The target is an inorganic diphosphatase from Eubacteriales, possibly a single domain of it.

Target sequence: MKRSVTVIVDRPLGSTHPAHPGLVYPVNYGYVPGVIAADGEEQDAYILGSDEPVRQFTGVLAAVVYRRDDVEEKWVVVPVDADFTEAEIARLIDFQEQYFNSTVHLCGD

Starting antibody Fv, with heavy chain (HC) and light chain (LC) each numbered sequentially: VH: QVQLVESGGNVVQPGRSLRLSCTASGFTFSDHDMHWVRQAPDKGLEWVAIIDYETGKKFYADSVKGRFTISRDNSKDTLYLQMNSLRAEDTAVYYCAKDAKDSGPHVYMDVWGQGTTVTVSS VL: DIQMTQSPSTLSASVGDRVTITCRASQSIKKDLAWYQQKPGKAPKLLIYKASSLESGVPSRFSGSGSGTEFTLTISGLQPDDFATYYCQQDYDRITFGQGTKVEIK

The predicted pose of the binder on its target:
Amino acid sequence: MKRSVTVIVDRPLGSTHPAHPGLVYPVNYGYVPGVIAADGEEQDAYILGSDEPVRQFTGVLAAVVYRRDDVEEKWVVVPVDADFTEAEIARLIDFQEQYFNSTVHLCGD
Amino acid sequence: QVQLVESGGNVVQPGRSLRLSCTASGFTFSDHDMHWVRQAPDKGLEWVAIIDYETGKKFYADSVKGRFTISRDNSKDTLYLQMNSLRAEDTAVYYCAKDAKDSGPHVYMDVWGQGTTVTVSS
Amino acid sequence: DIQMTQSPSTLSASVGDRVTITCRASQSIKKDLAWYQQKPGKAPKLLIYKASSLESGVPSRFSGSGSGTEFTLTISGLQPDDFATYYCQQDYDRITFGQGTKVEIK
């Protein structure tokens, strides 16, 4: 059974990053309260399978994104019972991950 | 070597216009967001504008919005700042700066030019 | 806008000292903070990005720490080359600099 996760969204789907005019978020992006990542901040997460901008989202941890040239990890959170392939996840997060040396690893396999 | 060279700074009267240029070398200019940052005499740094490398979208500081226009010509590896309706408060050294990374939420400038001086006085 | 307040505005120090400069944000900026060094008559130089990552070619005596609203730049074993003005910069919401901290020879 995949881990239940609540994400607080600080970059809603469709929003432009306020410091980076070319960065539009095609997915909701945020952080997981109470989970501390290696960089000392709360764990960042992509939300896939949600078609509307939201302020928070509760789903399941489906994958972890590892960046080989950085200590940062990113979580991928999806609706309960949603199935995403590694390839689908990679495409959906490429808007940001294309600039890093990263890999997607499915959870619960 | 990565290098940025600004030009076009001058002494002008209030209300006039001036265009700054910044010529880039040593990196693929078309792959990077670019910035203008200014510094008034004996003052701190003030961010002025950014232009996105891919879409050409732009943000400006409130102090210059509506008066200044950032632009780029990737065929010439050149960044521009068109400054209209100049005011005394625009007197500063103007730096061209290369965005270190153009991905995700991170915006910081890893290479700066030596600056060009704009003086607006009556 | 997010206000970035540096302290102190000026500090006097001797070669070999450990120097700490503080930057405070008016709201959380997570780790979206960079530090720059500027010497008189020169362009700023990037030292630290993402609060604590050292830019290539910057001496290891420089370090950054902090998250949320409070950040520090530390220079361990101050050298003559380090007498300069230091600026923090946030990029969480638009782009703003702190007002600067000048490090002077005591």
């Amino acid at each position: 059974m995949k881990r239940s996760v609540t994400v607080i969204v600080d970059r809603p789907l469709g929003s432009t990053h306020p410091a980076h005019p070319g960065l539009v978020y095609p997915v909701n992006y945020g952080y997981v309260p109470g989970v501390i990542a290696a960089d000392g901040e709360e764990q960042d997460a992509y939300i896939l399978g949600s078609d509307e901008p939201v302020r928070q989202f509760t789903g399941v941890l489906a994958a972890v994104v590892y960046r080989r040239d950085d200590v940062e990890e990113k979580w991928v959170v999806v609706p309960v019972d949603a199935d995403f392939t590694e390839a689908e996840i990679a495409r959906l997060i490429d808007f940001q991950e294309q600039y890093f040396n990263s890999t997607v690893h499915l959870c619960g396999d | 070597q990565v290098q940025l060279v600004e030009s076009g700074g001058n002494v002008v009267q209030p209300g006039r216009s001036l265009r700054l240029s910044c010529t880039a070398s040593g990196f693929t200019f078309s792959d990077h967001d670019m910035h203008w940052v200014r510094q008034a005499p004996d003052k701190g740094l003030e961010w002025v504008a950014i232009i996105d490398y891919e879409t050409g979208k732009k943000f400006y500081a409130d102090s210059v919005k509506g008066r200044f226009t950032i632009s780029r010509d990737n065929s010439k590896d050149t960044l521009y700042l068109q400054m209209n309706s100049l005011r005394a408060e625009d007197t500063a050294v103007y730096y061209c700066a290369k965005d270190a990374k153009d991905s995700g939420p991170h915006v910081y400038m890893d290479v700066w030019g030596q600056g060009t001086t704009v003086t607006v006085s009556s | 806008d997010i206000q970035m307040t540096q302290s102190p505005s000026t500090l006097s120090a001797s070669v070999g000292d450990r120097v700490t400069i503080t930057c405070r944000a008016s709201q959380s900026i997570k780790k979206d903070l960079a530090w720059y060094q500027q010497k008189p008559g020169k362009a700023p130089k990037l030292l630290i990005y993402k609060a604590s990552s050292l830019e290539s070619g910057v001496p290891s005596r420089f370090s950054g720490s902090g998250s949320g609203t409070e950040f520090t730049l530390t220079i361990s074993g101050l050298q003559p080359d380090d007498f300069a003005t230091y600026y923090c910069q946030q990029d969480y919401d638009r782009i703003t600099f702190g007002q600067g901290t000048k490090v002077e020879i005591k």

All structures and effects below come from prediction rather than measurement, and real binding may differ.

## Mutant 1

LC lysine 50, in CDR-L2, is changed to phenylalanine. The lysine forms a salt bridge with target Asp70. Predicted affinity is about the same, and the starting design is kept. Phe50 finds no lasting contact, and LC Lys31 loses its hydrogen bond to the backbone of target Asp39, so both interactions appear dispensable.

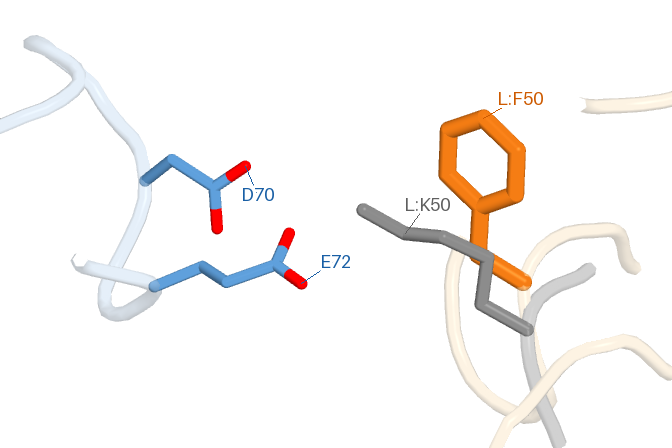
LC lysine 50 (gray) to phenylalanine (orange), with target Asp70 and Glu72 (blue). Here and below, any dashes link polar atoms that lie close in one sampled model; the discussion ignores those that don't recur across predictions.

## Mutant 2

The mutation is LC arginine 94 to methionine, in CDR-L3, where the arginine grazes target Pro18 and Ala19. It is predicted to diminish binding and is dropped. Met94 makes a backbone-to-backbone hydrogen bond with Pro18, but LC Asp93 and Ile95 lose their packing on Pro18 and Ala19, and HC Asp33 its hydrogen bond to target His20. These losses probably outweigh the gain.

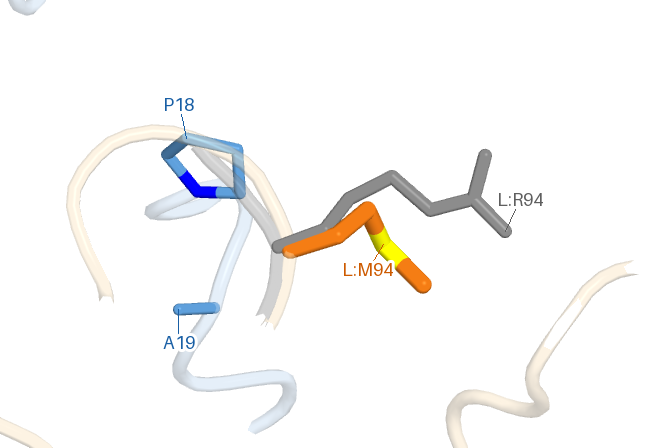
LC arginine 94 to methionine, with target Pro18 and Ala19.

## Mutant 3

Two mutations are combined: HC tyrosine 53 to leucine (CDR-H2) and HC histidine 106 to arginine (CDR-H3). The tyrosine brushes target Tyr99, while the histidine has no stable contact. The predicted effect is strongly negative, and neither is kept. The complex cannot be modelled reliably, and the damage cannot be assigned to either mutation alone.

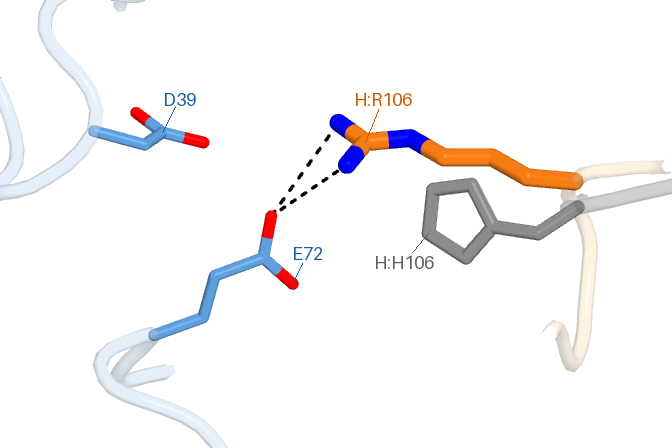
HC histidine 106 to arginine, with target Asp39 and Glu72.

## Mutant 4

In CDR-H2, HC lysine 57, which rests against target Pro21, is changed to methionine. Predicted affinity falls sharply, so the lysine stays. No dependable binding geometry emerges. Methionine could offer similar packing, which suggests that the lysine's charged tip matters, although its starting contact does not show why.

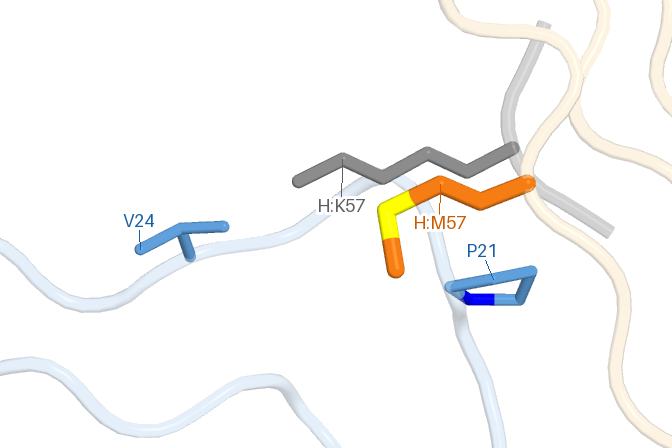
HC lysine 57 to methionine, with target Pro21 and Val24.

## Mutant 5

HC proline 105 to valine alters a CDR-H3 residue that lies against target Gln96 and hydrogen-bonds through its backbone to target His17. The mutation is computed to be neutral and is not adopted. Valine touches Gln96 and target Leu23 but lacks the hydrogen bond, and the added packing may offset that loss.

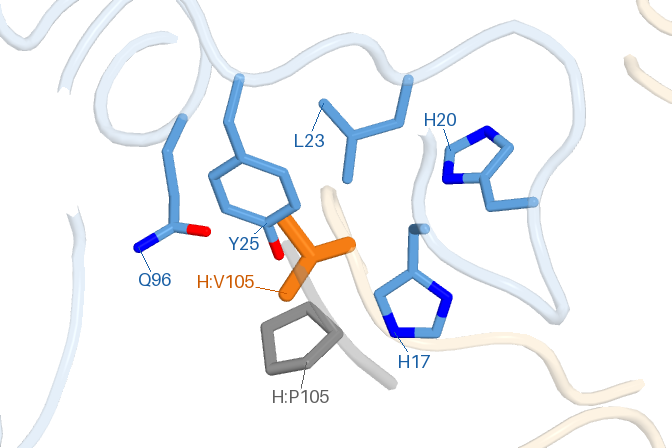
HC proline 105 to valine, with target His17, His20, Leu23, Tyr25 and Gln96.

## Mutant 6

Here HC phenylalanine 59 is changed to glutamate, at a CDR-H2 position covering target Pro18, Ala19 and Pro21. This is computed to be unfavorable, and phenylalanine is retained. Glutamate reaches only Pro21. A carboxylate is probably a poor substitute for an aromatic ring on this nonpolar stretch of loop.

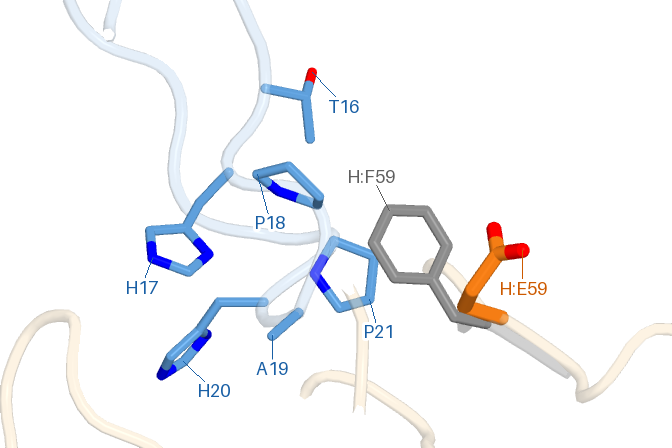
HC phenylalanine 59 to glutamate, with the target loop from Thr16 to Pro21.

## Mutant 7

CDR-L3 receives LC aspartate 91 to proline and LC arginine 94 to proline. Asp91 lightly touches target His17 and Ala19, and Arg94 target Pro18 and Ala19. The pair is predicted to diminish binding greatly and is discarded. The antibody's placement becomes uncertain. Proline restricts the backbone and removes an amide hydrogen, so either or both may distort the loop.

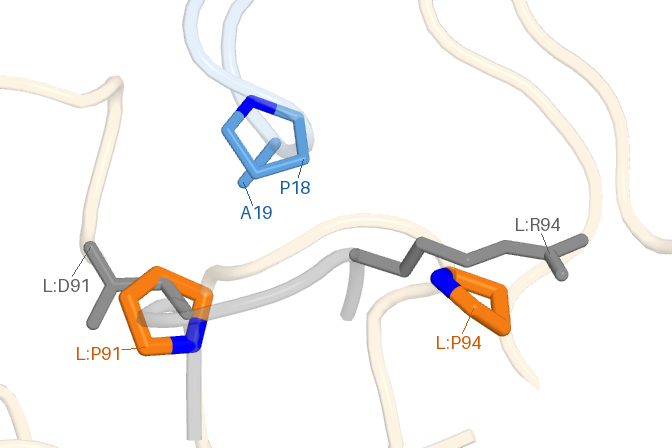
LC aspartate 91 to proline and arginine 94 to proline, laid onto the earlier design's pose, with target Pro18 and Ala19.

## Mutant 8

HC valine 107, in CDR-H3, is changed to tryptophan. The valine sits against target Ala19 and His20. The computed effect is highly unfavorable, and valine remains. The mutant has no trustworthy modelled complex, plausibly because the indole is too large for this space.

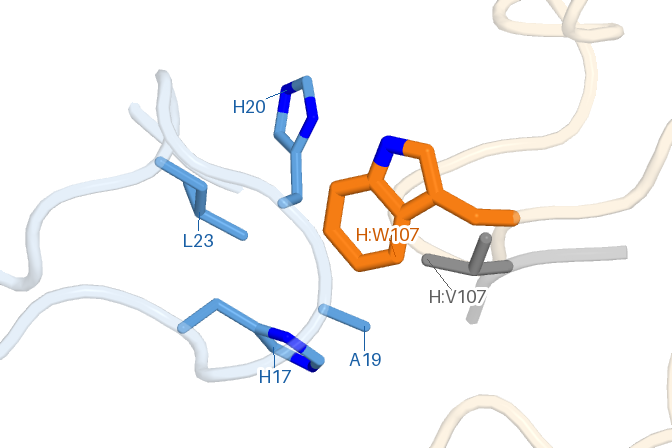
HC valine 107 to tryptophan, with target His17, Ala19, His20 and Leu23.

## Mutant 9

The mutation is LC aspartate 91 to serine, at the CDR-L3 position that skims target His17 and Ala19. It is predicted to boost binding, giving a new best design so far. Serine makes the same faint contacts, while LC Lys31 loses its hydrogen bond to target Asp39 and its packing on target Glu41. The contacts do not explain the gain, but removing a partly buried charge might.

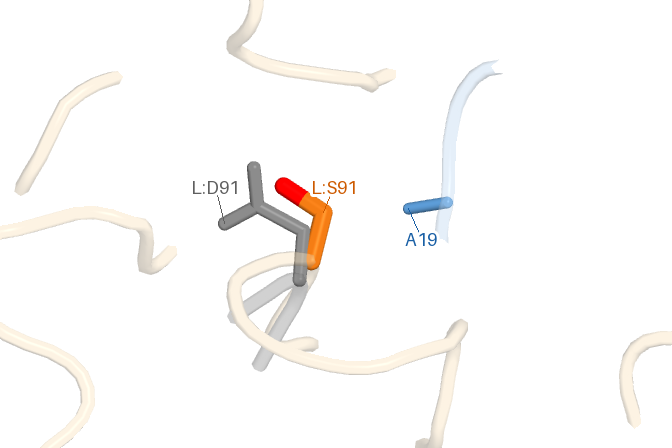
LC aspartate 91 to serine, with target Ala19.

## Mutant 10

With LC Ser91 in place, CDR-H3 receives HC aspartate 99 to methionine and HC aspartate 102 to glycine. Asp99 has no persistent contact, and Asp102 grazes target Tyr99. Predicted affinity rises, and both mutations carry forward. Met99 now lies against target His20, while Gly102 still only grazes Tyr99. HC Pro105 gains packing on target Leu23, and HC His106 on target Phe100. A less acidic loop may settle more closely on the target, though the two contributions cannot be separated.

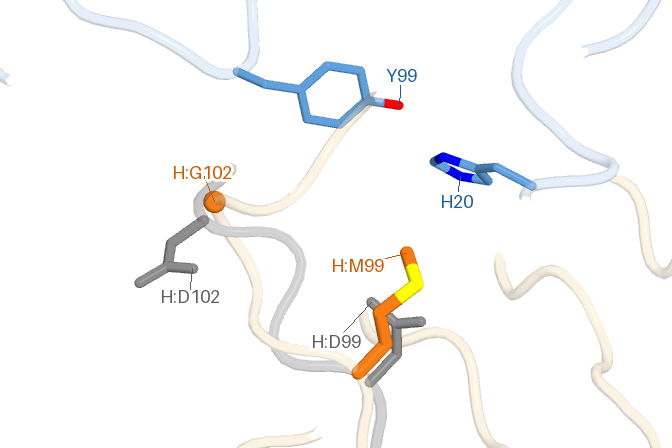
HC aspartate 99 to methionine and aspartate 102 to glycine, with target His20 and Tyr99.

## Mutant 11

HC histidine 106, now in contact with target Phe100, is changed to tyrosine. Predicted binding hardly moves, and the best design so far stands. Tyrosine keeps the Phe100 contact and adds a hydrogen bond to target Glu72, which may do little more than replace bonds to water.

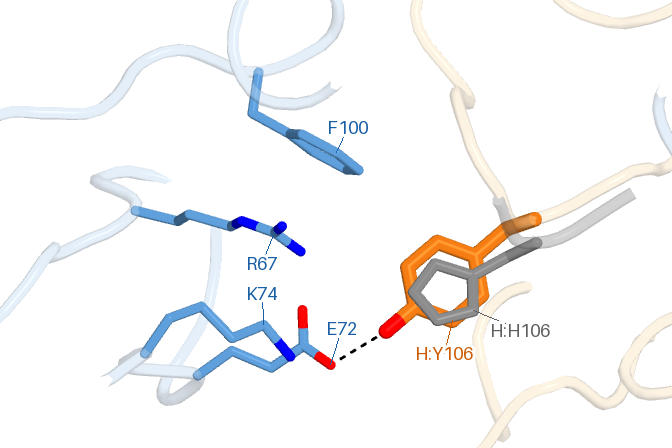
HC histidine 106 to tyrosine, with target Arg67, Glu72, Lys74 and Phe100.

## Mutant 12

LC lysine 50 to aspartate replaces the residue paired with target Asp70. The predicted effect is negative, so lysine is kept. Asp50 has no stable partner. LC Ser28 and Ser67 gain hydrogen bonds to target Glu41 and the Asp39 backbone, respectively, but HC Pro105 and His106 lose their packing on target Leu23 and Phe100. Since phenylalanine is tolerated here, repulsion from Asp70 is a likelier cause than the missing salt bridge.

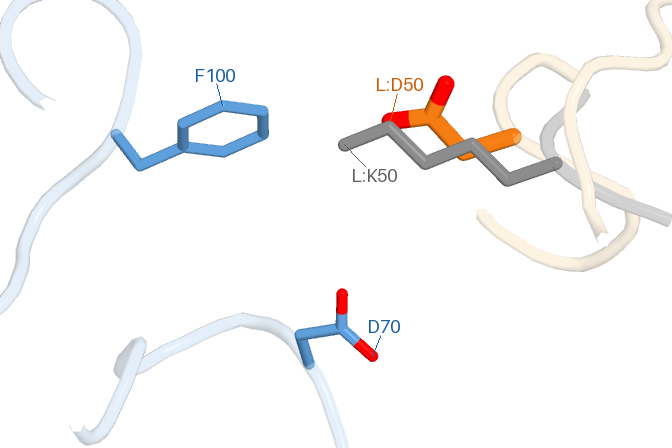
LC lysine 50 to aspartate, with target Asp70 and Phe100.

## Mutant 13

In CDR-L1, LC aspartate 32, which has no sustained target contact, is changed to serine. The mutation is computed to be favorable and joins the best design so far. Serine also lacks a contact, but HC Asp52 gains packing on target Pro21 and LC Ser28 a hydrogen bond to target Glu41. The LC Lys50 salt bridge, the LC Ser67 hydrogen bond to Glu41 and the HC Phe59 contact with target Ala19 are lost. The benefit seems indirect, perhaps from less negative charge facing an acidic surface.

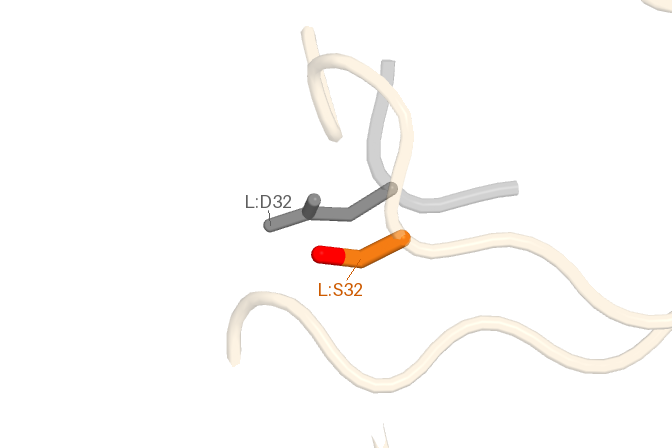
LC aspartate 32 to serine, with no target residue close enough to be drawn.

## Mutant 14

HC glycine 102, in marginal contact with target Tyr99, is changed to threonine. The predicted effect is negligible, and glycine stays. Threonine touches Tyr99 just as lightly, suggesting that glycine's flexibility is not essential.

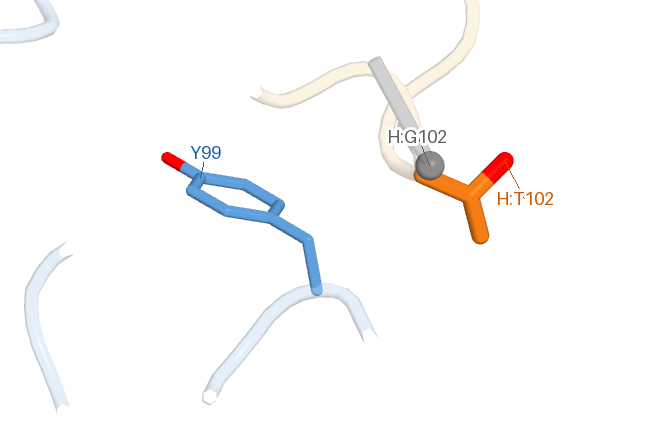
HC glycine 102 to threonine, with target Tyr99.

## Mutant 15

HC proline 105 is changed to leucine. The proline now contacts target Leu23, Gln96 and Phe100, with its backbone bonded to target His17. Predicted affinity falls steeply, and the mutation is rejected. Leucine adds packing on target His20 and Tyr99, and its backbone bond moves to His20. HC Gly104 trades its own His20 bond for one to the Tyr99 backbone. HC Thr55 and Phe59 gain contacts with target Gly22 and Ala19, while HC Asp52 and His106 lose those with target Pro21 and Phe100. As valine is tolerated in the starting design, leucine's extra bulk probably pushes the loop out of position.

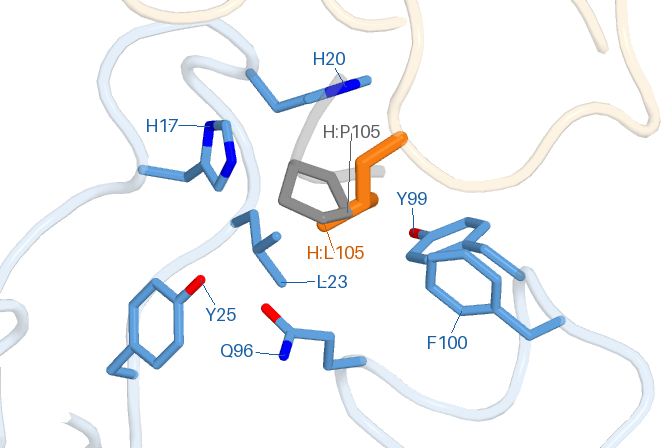
HC proline 105 to leucine, with target His17, His20, Leu23, Tyr25, Gln96, Tyr99 and Phe100.

## Final design and what the target favors

The best design overall is mutant 13, carrying LC Ser32 and Ser91 with HC Met99 and Gly102. It is predicted to bind far better than the start, with a confidently modelled interface.

Final sequence: VH: QVQLVESGGNVVQPGRSLRLSCTASGFTFSDHDMHWVRQAPDKGLEWVAIIDYETGKKFYADSVKGRFTISRDNSKDTLYLQMNSLRAEDTAVYYCAKMAKGSGPHVYMDVWGQGTTVTVSS VL: DIQMTQSPSTLSASVGDRVTITCRASQSIKKSLAWYQQKPGKAPKLLIYKASSLESGVPSRFSGSGSGTEFTLTISGLQPDDFATYYCQQSYDRITFGQGTKVEIK

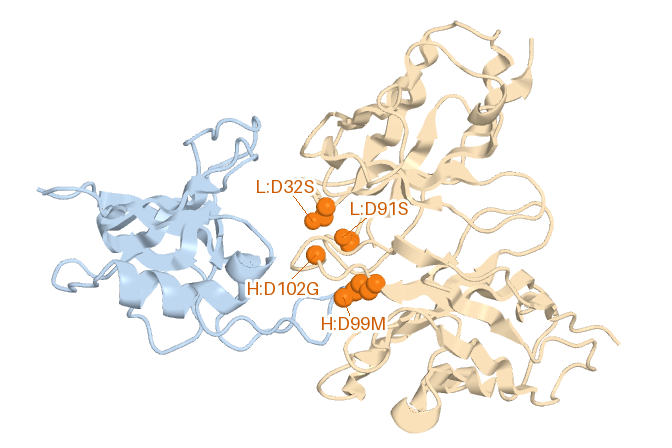
The final complex, with the target in pale blue, the antibody in pale orange and the side chains that differ from the start as orange spheres.

The predictions favor close packing around the target loop from Thr16 to Leu23. HC Phe59 supplies an aromatic face for Pro18 and Pro21, and HC Lys57 lies against Pro21 while hydrogen-bonding to Thr16. HC Met99, HC Val107 and LC Ile95 provide nonpolar cover for Ala19 and His20. The backbones of HC Gly104 and Pro105 bond to His20 and His17. A compact residue at HC 105 fits against target Leu23, Gln96 and Phe100, and a ring at HC 106 meets Phe100.

The target's acidic surface appears to suit basic and neutral polar LC residues. LC Lys30 pairs with target Asp10 and Asp44, and LC Lys31 with Asp70, while LC Tyr92 hydrogen-bonds to Asp10 and Arg11, and LC Ser28 to Glu41. Every predicted improvement replaces aspartate with a neutral residue.

The predictions disfavor acids at HC 59 and LC 50, added bulk at HC 105 and 107, methionine at HC 57 or LC 94, and paired prolines in CDR-L3. Extra contacts alone do not ensure a predicted gain, especially when they displace existing ones.